# Side-chain changes in a minibinder against the protease SBT3.11

The target was subtilisin-like protease SBT3.11, from flowering plants (Mesangiospermae): MSGQSTAVHIVYTERPHNEEPEAYHIRTLASVLGSQDAAREALVYSYKNAASGFSARLTSDQVAEIAKQPGVLQVVQSGNNKLHSGGGAARLH

The starting design was an 88-residue helical minibinder: SARERREREALRQAESLVRNYAENGPQLTPRVKRAVFRSIRELLDLMSPGRADRVAEALIRYAEGYGENGAALIEVIREWRRRLRAAQ

Modelled complex:
């Protein structure tokens, strides 16, 4: 079995001062993935408020390159433990 | 309404931050932990007071499901909640 192995990672970044957070996230991803279209496809979620960061589907090689980007504070793999959903916040309607 | 959509988005972000912190907290740096705590407070600040209080309660119960790993987040949310109630 072959194919590109990606996993969701959380990328914590410095808060951009003069740029919208999602634009910063896309630019950072694009610099590693090669295009904005690839970045948008890989992006899973963008945290737009006080803590700047995003989650994206990345290979291990891409994680290594993302970790080198300016403003990236830490990259962690999102928990891939798909055990039972423990307690969780109620969703609002 | 646009306000309700913004509030639902803030809730989704807060839930995601709580989950990620609870799952990965031991490996997060102190700087990142502080940023997460600040973000949760700011996301709650985006909601109307009544909704924010209900969301804060739900986030506490969610974080309780992670045991000790959720304890610091619970204290952050409780402190925010106390300030909200004092301001009303």
């Amino acid at each position: 079995m072959s194919g590109q192995s990606t996993a969701v990672h959380i990328v914590y970044t410095e808060r951009p001062h003069n740029e919208e957070p999602e634009a910063y996230h896309i630019r950072t991803l694009a610099s590693v993935l090669g295009s904005q279209d690839a970045a948008r496809e890989a992006l899973v979620y963008s945290y737009k408020n006080a803590a700047s960061g995003f989650s994206a589907r990345l290979t291990s090689d891409q994680v290594a390159e993302i970790a080198k980007q300016p403003g990236v504070l830490q990259v962690v793999q999102s928990g891939n433990n798909k055990l039972h959903s423990g307690g969780g916040a109620a969703r609002l309607h | 309404s646009a306000r309700e959509r913004r509030e639902r988005e803030a809730l989704r972000q807060a839930e995601s931050l709580v989950r990620n912190y609870a799952e990965n907290g031991p490996q997060l740096t102190p700087r990142v932990k502080r940023a997460v705590f600040r973000s949760i407070r700011e996301l709650l600040d985006l909601m109307s007071p009544g909704r924010a209080d209900r969301v804060a309660e739900a986030l506490i119960r969610y974080a309780e499901g992670y045991g000790e790993n959720g304890a610091a987040l619970i204290e952050v949310i409780r402190e925010w909640r106390r300030r909200l109630r004092a301001a009303q």

The site centred on target strands bearing Ile10, Tyr12, Tyr45, Tyr47, Leu73, Gln74 and Val76, a largely aromatic and aliphatic surface bordered by loop residues Glu14, Arg15, Asn49 and Ala50. The binder covered it with helix 1, helix 2 and the loop between them. All structures and outcomes here were computed, and none was confirmed by experiment.

Each candidate was made from and compared with the parent sequence, meaning the best design up to that point. Mutations always refer to the binder.

## Helix 3 and the patch around target Tyr12

The first candidate, p.Tyr62His, left the modelled interaction essentially unchanged. Neither ring at this helix 3 position made a steady contact with the target. The pose shifted and binder Ser39 lost its packing against target Ala50, apparently at little cost, and the starting design remained the parent sequence.

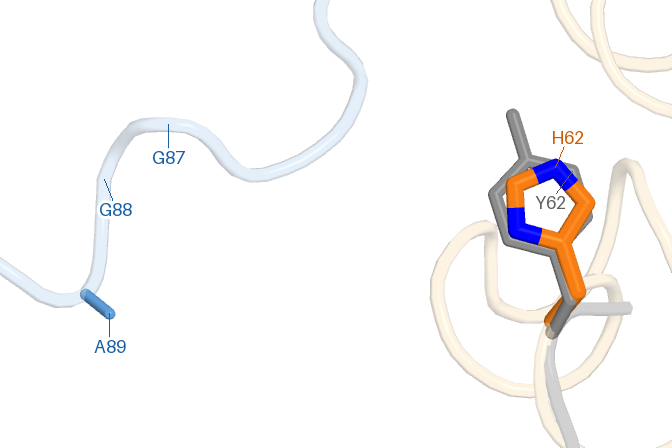
The p.Tyr62His mutation, with the old side chain in gray, the new one in orange and target Gly87, Gly88 and Ala89 in blue. Each close-up shows one of several predicted models, with close polar atoms joined by dashes; a bond that most other predictions lack is treated as absent in the text.

With p.Leu28Phe, in the binder's loop, the modelled interaction got weaker. Leucine had rested against target Tyr12, whereas the phenylalanine variant could not be placed on the target with confidence. The larger, rigid ring may not have fitted the space, and leucine stayed.

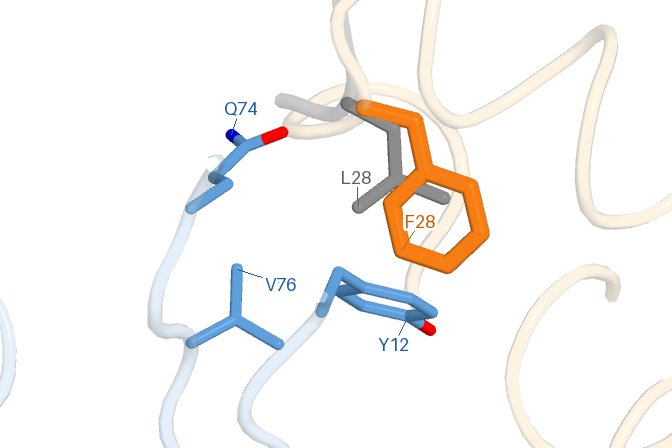
The p.Leu28Phe variant laid onto the parent's pose, beside target Tyr12, Gln74 and Val76.

Near the end of helix 1, p.Asn24Leu made the modelled interaction stronger. Asparagine had lain against target Val76, while leucine only grazed target Ile10, Tyr12, Val76 and Gln77. Elsewhere, binder Leu28 gained packing with target Val76, and binder Leu46 with target Asn49. A nonpolar side chain probably suited this greasy patch and helped its neighbours settle. This became the parent sequence.

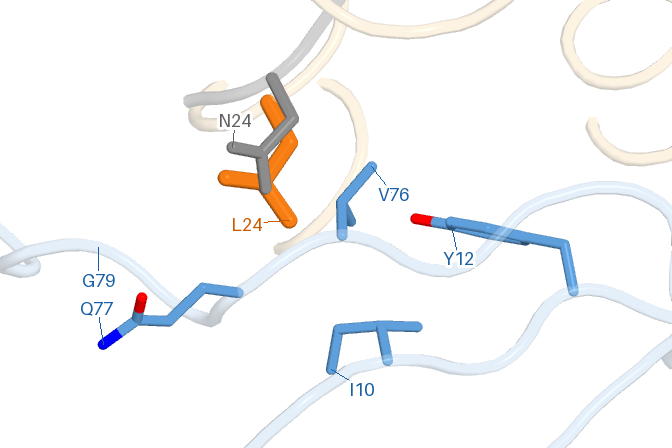
The p.Asn24Leu mutation among target Ile10, Tyr12, Val76 and Gln77.

## The margins of helices 1 and 2

The p.Asp45Gly candidate made no appreciable difference to the modelled interaction. Neither residue at this helix 2 position engaged the target steadily. Binder Glu15 and Leu59 lost contact with target Leu92, seemingly without penalty, and the mutation was not kept.

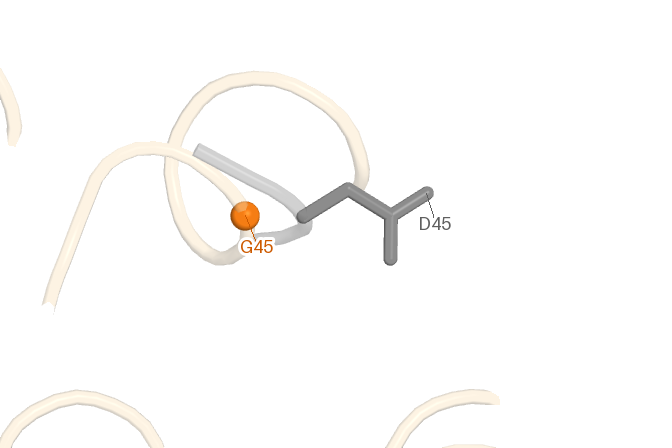
The p.Asp45Gly mutation, with no target residue near enough to draw.

After p.Glu23Gln in helix 1, the modelled interaction was about as strong as before. Glutamate had skimmed target Gly79 and Asn80. Glutamine leaned on target Leu83 instead, while binder Leu59 parted from target Leu92. This exchange of peripheral contacts left the parent sequence in place.

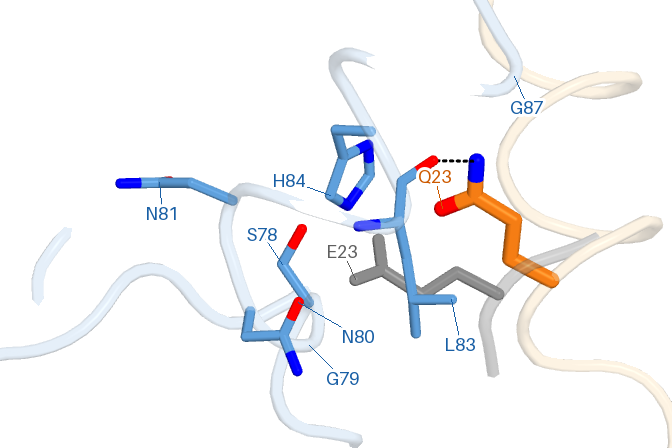
The p.Glu23Gln mutation near target Gly79, Asn80 and Leu83.

## Helix 2 and the target from Asn49 to Ser52

The p.Ala35Val mutation strengthened the modelled interaction. Alanine had made no lasting contact from helix 2, but valine reached target Ser52, plausibly filling a small gap with its extra methyl groups. It was carried forward.

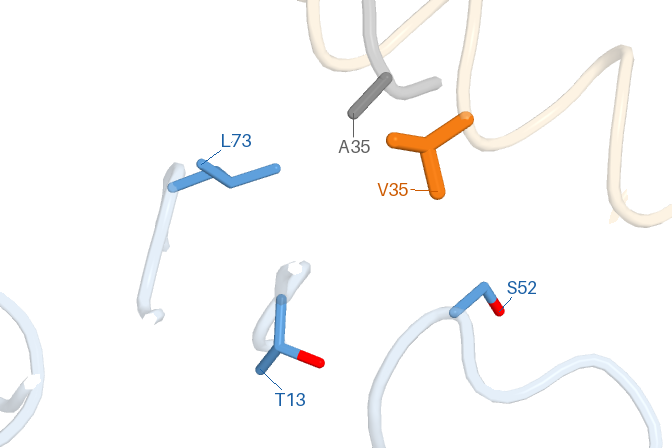
The p.Ala35Val mutation with target Thr13, Ser52 and Leu73.

Combining p.Glu9Tyr/p.Arg19Ala/p.Ser39Asp gave a weaker modelled interaction. On helix 1, position 9 traded a hydrogen bond to target Tyr45 for a glancing contact with target Asn49, and position 19 had no steady partner before or after. Binder Ser39 had only brushed target Ala50 and Ser52. Aspartate there formed a salt bridge with target Arg15, sat against target Ala50 and Ala51, and hydrogen-bonded to target Ser52, as did binder Arg38.

However, binder Val35 lost its packing with target Ser52, and binder Gln13 a hydrogen bond to target Asn49. The new polar contacts may not have repaid those losses and the cost of stripping water from a carboxylate, though no single mutation could be blamed. The set was dropped.

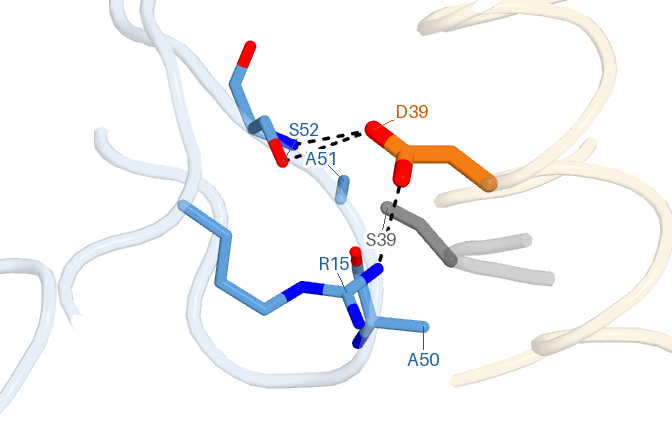
The p.Ser39Asp mutation with target Arg15, Ala50, Ala51 and Ser52.

When p.Ser39Pro was tried alone, the modelled interaction got much weaker. Serine's light contact with target Ala50 and Ser52 gave way to a complex with no reliable arrangement. Proline lacks the backbone amide hydrogen that a helix needs, so it probably distorted helix 2. The parent sequence kept serine.

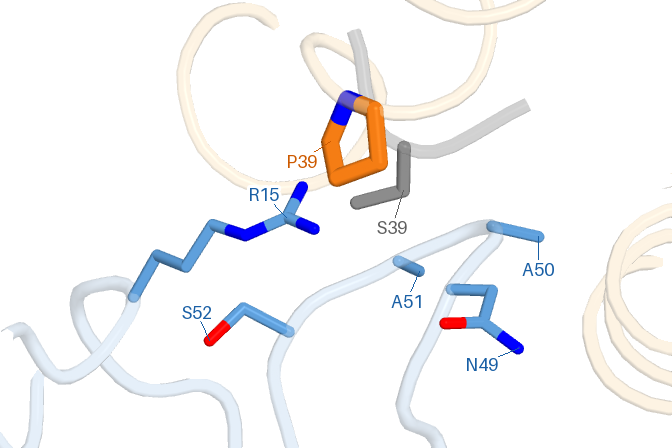
The p.Ser39Pro mutation near target Arg15, Asn49, Ala50 and Ser52.

One turn along, p.Leu43Asn produced a stronger modelled interaction. Leucine had lain against target Asn49 and Ala50, whereas asparagine hydrogen-bonded to that Asn49. Binder Asn20 and Glu42 gained packing with target His84 and Ala50, respectively, although binder Gln13 lost a hydrogen bond to target Asn49. An amide seemed a better match for this polar loop than a hydrocarbon, and it joined the parent sequence.

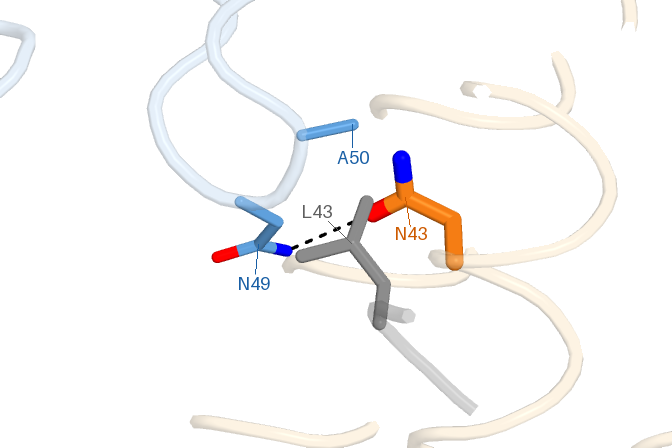
The p.Leu43Asn mutation beside target Asn49 and Ala50.

## Helix 1 and its surroundings

For p.Gln13Tyr/p.Val32Trp/p.Tyr62Gly, the modelled interaction was far weaker. Binder Gln13 had fitted against target Tyr45, Tyr47 and Asn49, hydrogen-bonding to the backbone of the last, and binder Val32 had nestled among target Tyr12, Leu73 and Gln74. Binder Tyr62 had lacked a steady partner. The variant had no dependable placement and was discarded. Large rings may have crowded the snug sites, or glycine may have loosened helix 3, but these effects could not be separated.

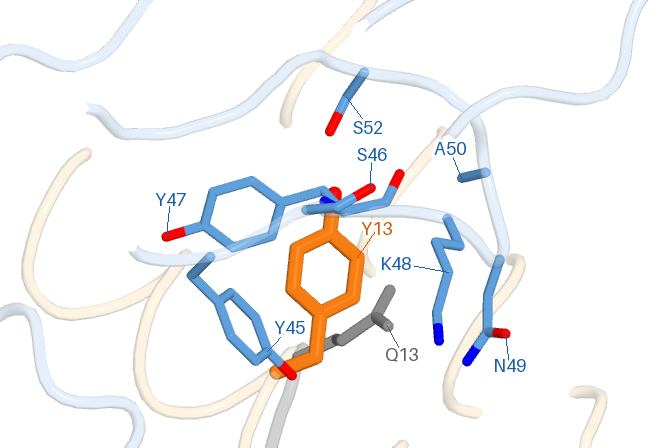
The p.Gln13Tyr mutation, with the variant laid onto the parent's pose, near target Tyr45, Tyr47 and Asn49.

For p.Glu15Leu/p.Gly25Ala/p.Ser39Ala, the modelled interaction got stronger. Binder Glu15 had touched target Ala89 and hydrogen-bonded to its backbone, and leucine instead made a nonpolar contact with target Leu92. Position 25 still had no steady target contact, and position 39 still just grazed target Ala50 and Ser52. Binder Leu24 and Leu28 both gained packing against target Val76. Alanine favors a helix more than glycine or serine does, so firmer helices may have contributed, but the credit belonged to the set. All three were carried forward.

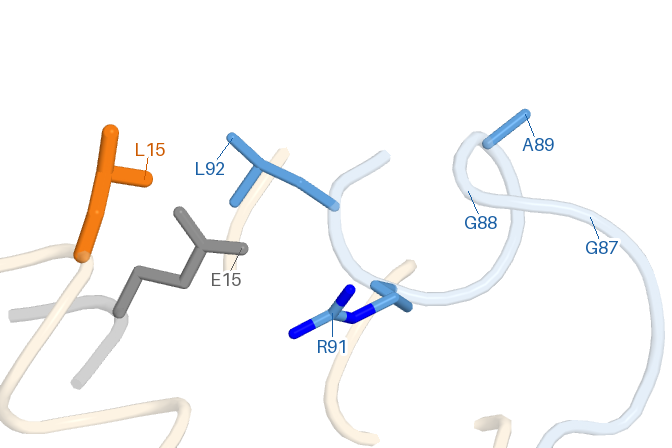
The p.Glu15Leu mutation near target Ala89, Arg91 and Leu92.

The p.Gln13Glu candidate held the modelled interaction level. Glutamate, similar in shape to glutamine, kept the packing with target Tyr45, Tyr47 and Asn49. It lost the hydrogen bond to target Tyr45 but bonded to the backbone of target Lys48 as well as Asn49, apparently an even trade. Glutamine stayed.

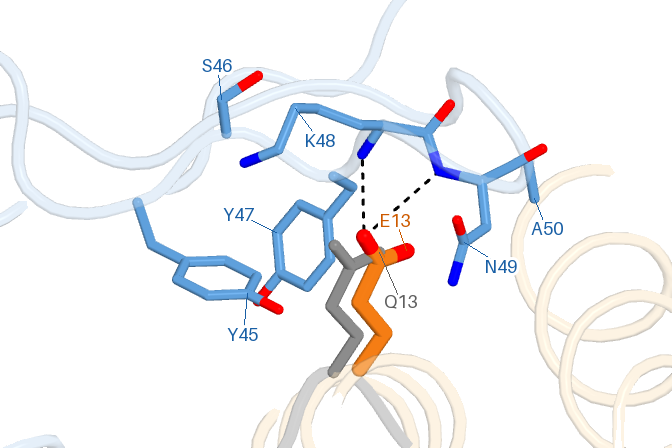
The p.Gln13Glu mutation among target Tyr45, Tyr47, Lys48 and Asn49.

## The binder's loop and the outer contacts

With p.Leu28Glu, the modelled interaction weakened sharply. Leucine had spanned target Tyr12 and Val76. Glutamate still touched that tyrosine and even hydrogen-bonded to it, but the valine contact went. Binder Val32 also lost target Leu73, while binder Arg19 picked up target Leu83. Burying a charge in this nonpolar patch probably cost more than the hydrogen bond returned. Together with the phenylalanine result, this suggested that both shape and hydrophobicity mattered, and leucine was retained.

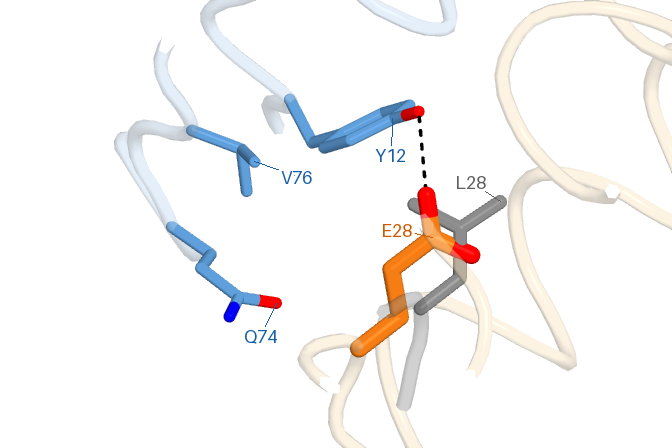
The p.Leu28Glu mutation with target Tyr12, Gln74 and Val76.

On helix 3, p.Tyr62Trp scarcely altered the modelled interaction. In this parent sequence the tyrosine lay against target Leu92, and tryptophan kept no steady contact. That packing therefore looked dispensable, although the mutation offered no gain and was not adopted.

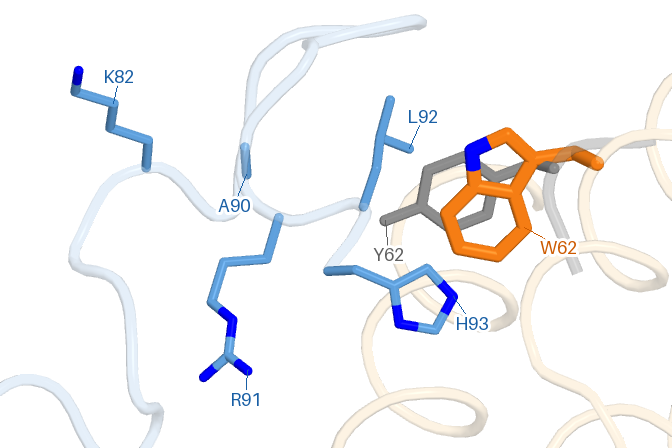
The p.Tyr62Trp mutation near target Lys82, Leu92 and His93.

Early in helix 1, p.Glu9Lys left the modelled interaction much the same. The hydrogen bond to target Tyr45 disappeared, and the lysine came near the like charge of target Lys48. Water may have screened the repulsion at this edge. The parent sequence was unchanged.

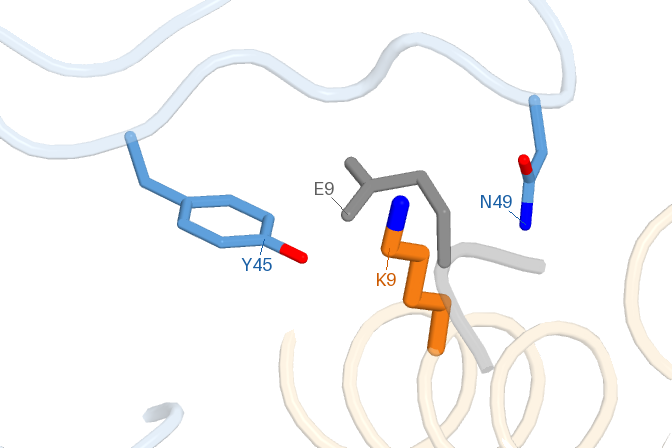
The p.Glu9Lys mutation beside target Tyr45 and Asn49.

At the same position, p.Glu9Leu made the modelled interaction neither clearly stronger nor weaker. Leucine replaced the hydrogen bond with faint contacts to target Tyr45, Lys48 and Asn49, and binder Gln13 gained a hydrogen bond to the backbone of target Ser46. Glutamate stayed, though its own bond appeared to contribute little.

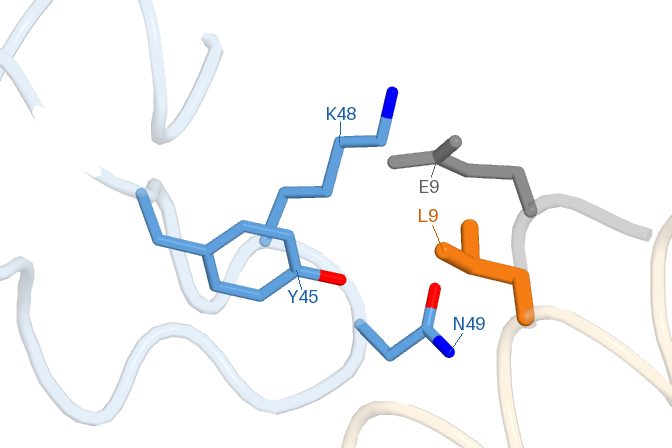
The p.Glu9Leu mutation with target Tyr45, Lys48 and Asn49.

## The start of helix 2 and target Leu73

Following p.Arg31Leu, the modelled interaction was comparable to that of the parent sequence. Arginine had lain against target Glu14 and Leu73, forming a salt bridge with the glutamate, and leucine kept only the Leu73 contact. Exposed salt bridges often add little because water competes for both charges, which may have applied here. The mutation was not carried forward.

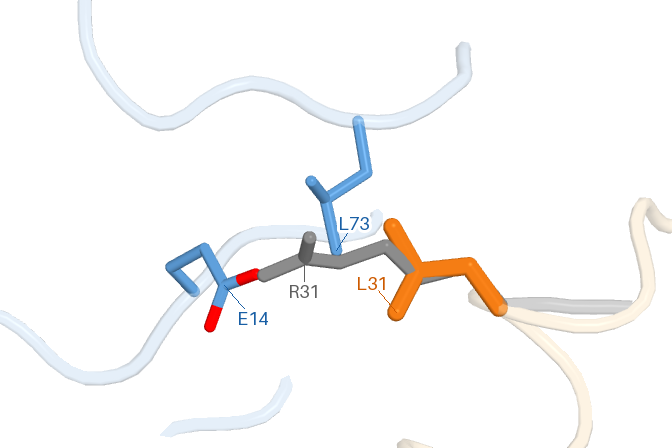
The p.Arg31Leu mutation beside target Glu14 and Leu73.

Next door, p.Val32Ile weakened the modelled interaction. Both side chains contacted target Tyr12, Leu73 and Gln74, so those contacts did not explain the result. Binder Arg31 lost its packing against target Glu14, perhaps a sign that the extra carbon nudged the helix out of a close fit. Valine was kept.

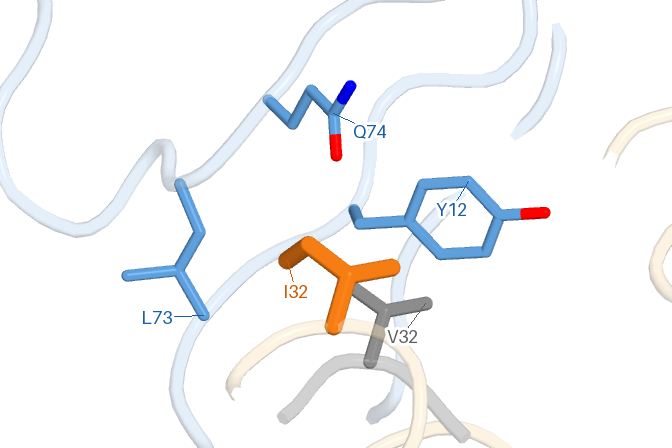
The p.Val32Ile mutation among target Tyr12, Leu73 and Gln74.

## The whole interface

The best design carried p.Glu15Leu/p.Asn24Leu/p.Gly25Ala/p.Ala35Val/p.Ser39Ala/p.Leu43Asn. Its modelled interaction was far stronger than that of the start, and its interface was predicted with confidence.

Its sequence was: SARERREREALRQALSLVRNYAELAPQLTPRVKRVVFRAIRENLDLMSPGRADRVAEALIRYAEGYGENGAALIEVIREWRRRLRAAQ

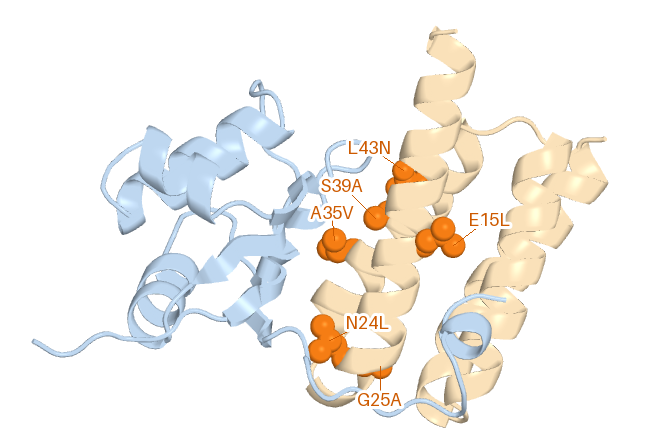
The whole final complex, with the target in pale blue, the binder in pale orange and side chains that differ from the start as orange spheres.

The predictions favored closely fitted aliphatic side chains over target Tyr12, Leu73 and Val76, supplied by binder Leu24, Leu28 and Val32, with binder Val35 reaching target Ser52. Around target Asn49 they favored hydrogen-bonding partners: asparagine at binder position 43, and glutamine or glutamate at 13. Binder Leu15, Ala25 and Ala39 were supported only as a group. Binder Ser16, Leu17 and Asn20 met target Tyr47, and binder Gln27 and Thr29 made backbone hydrogen bonds with target Gln74, but none of these was varied.

Binder positions 9, 23, 31, 45 and 62 tolerated the single mutations tried. The predictions disfavored an aromatic ring or a negative charge at 28, even slightly more bulk at 32, and proline at 39. Added polar contacts did not strengthen the modelled interaction when they came at the expense of the central packing.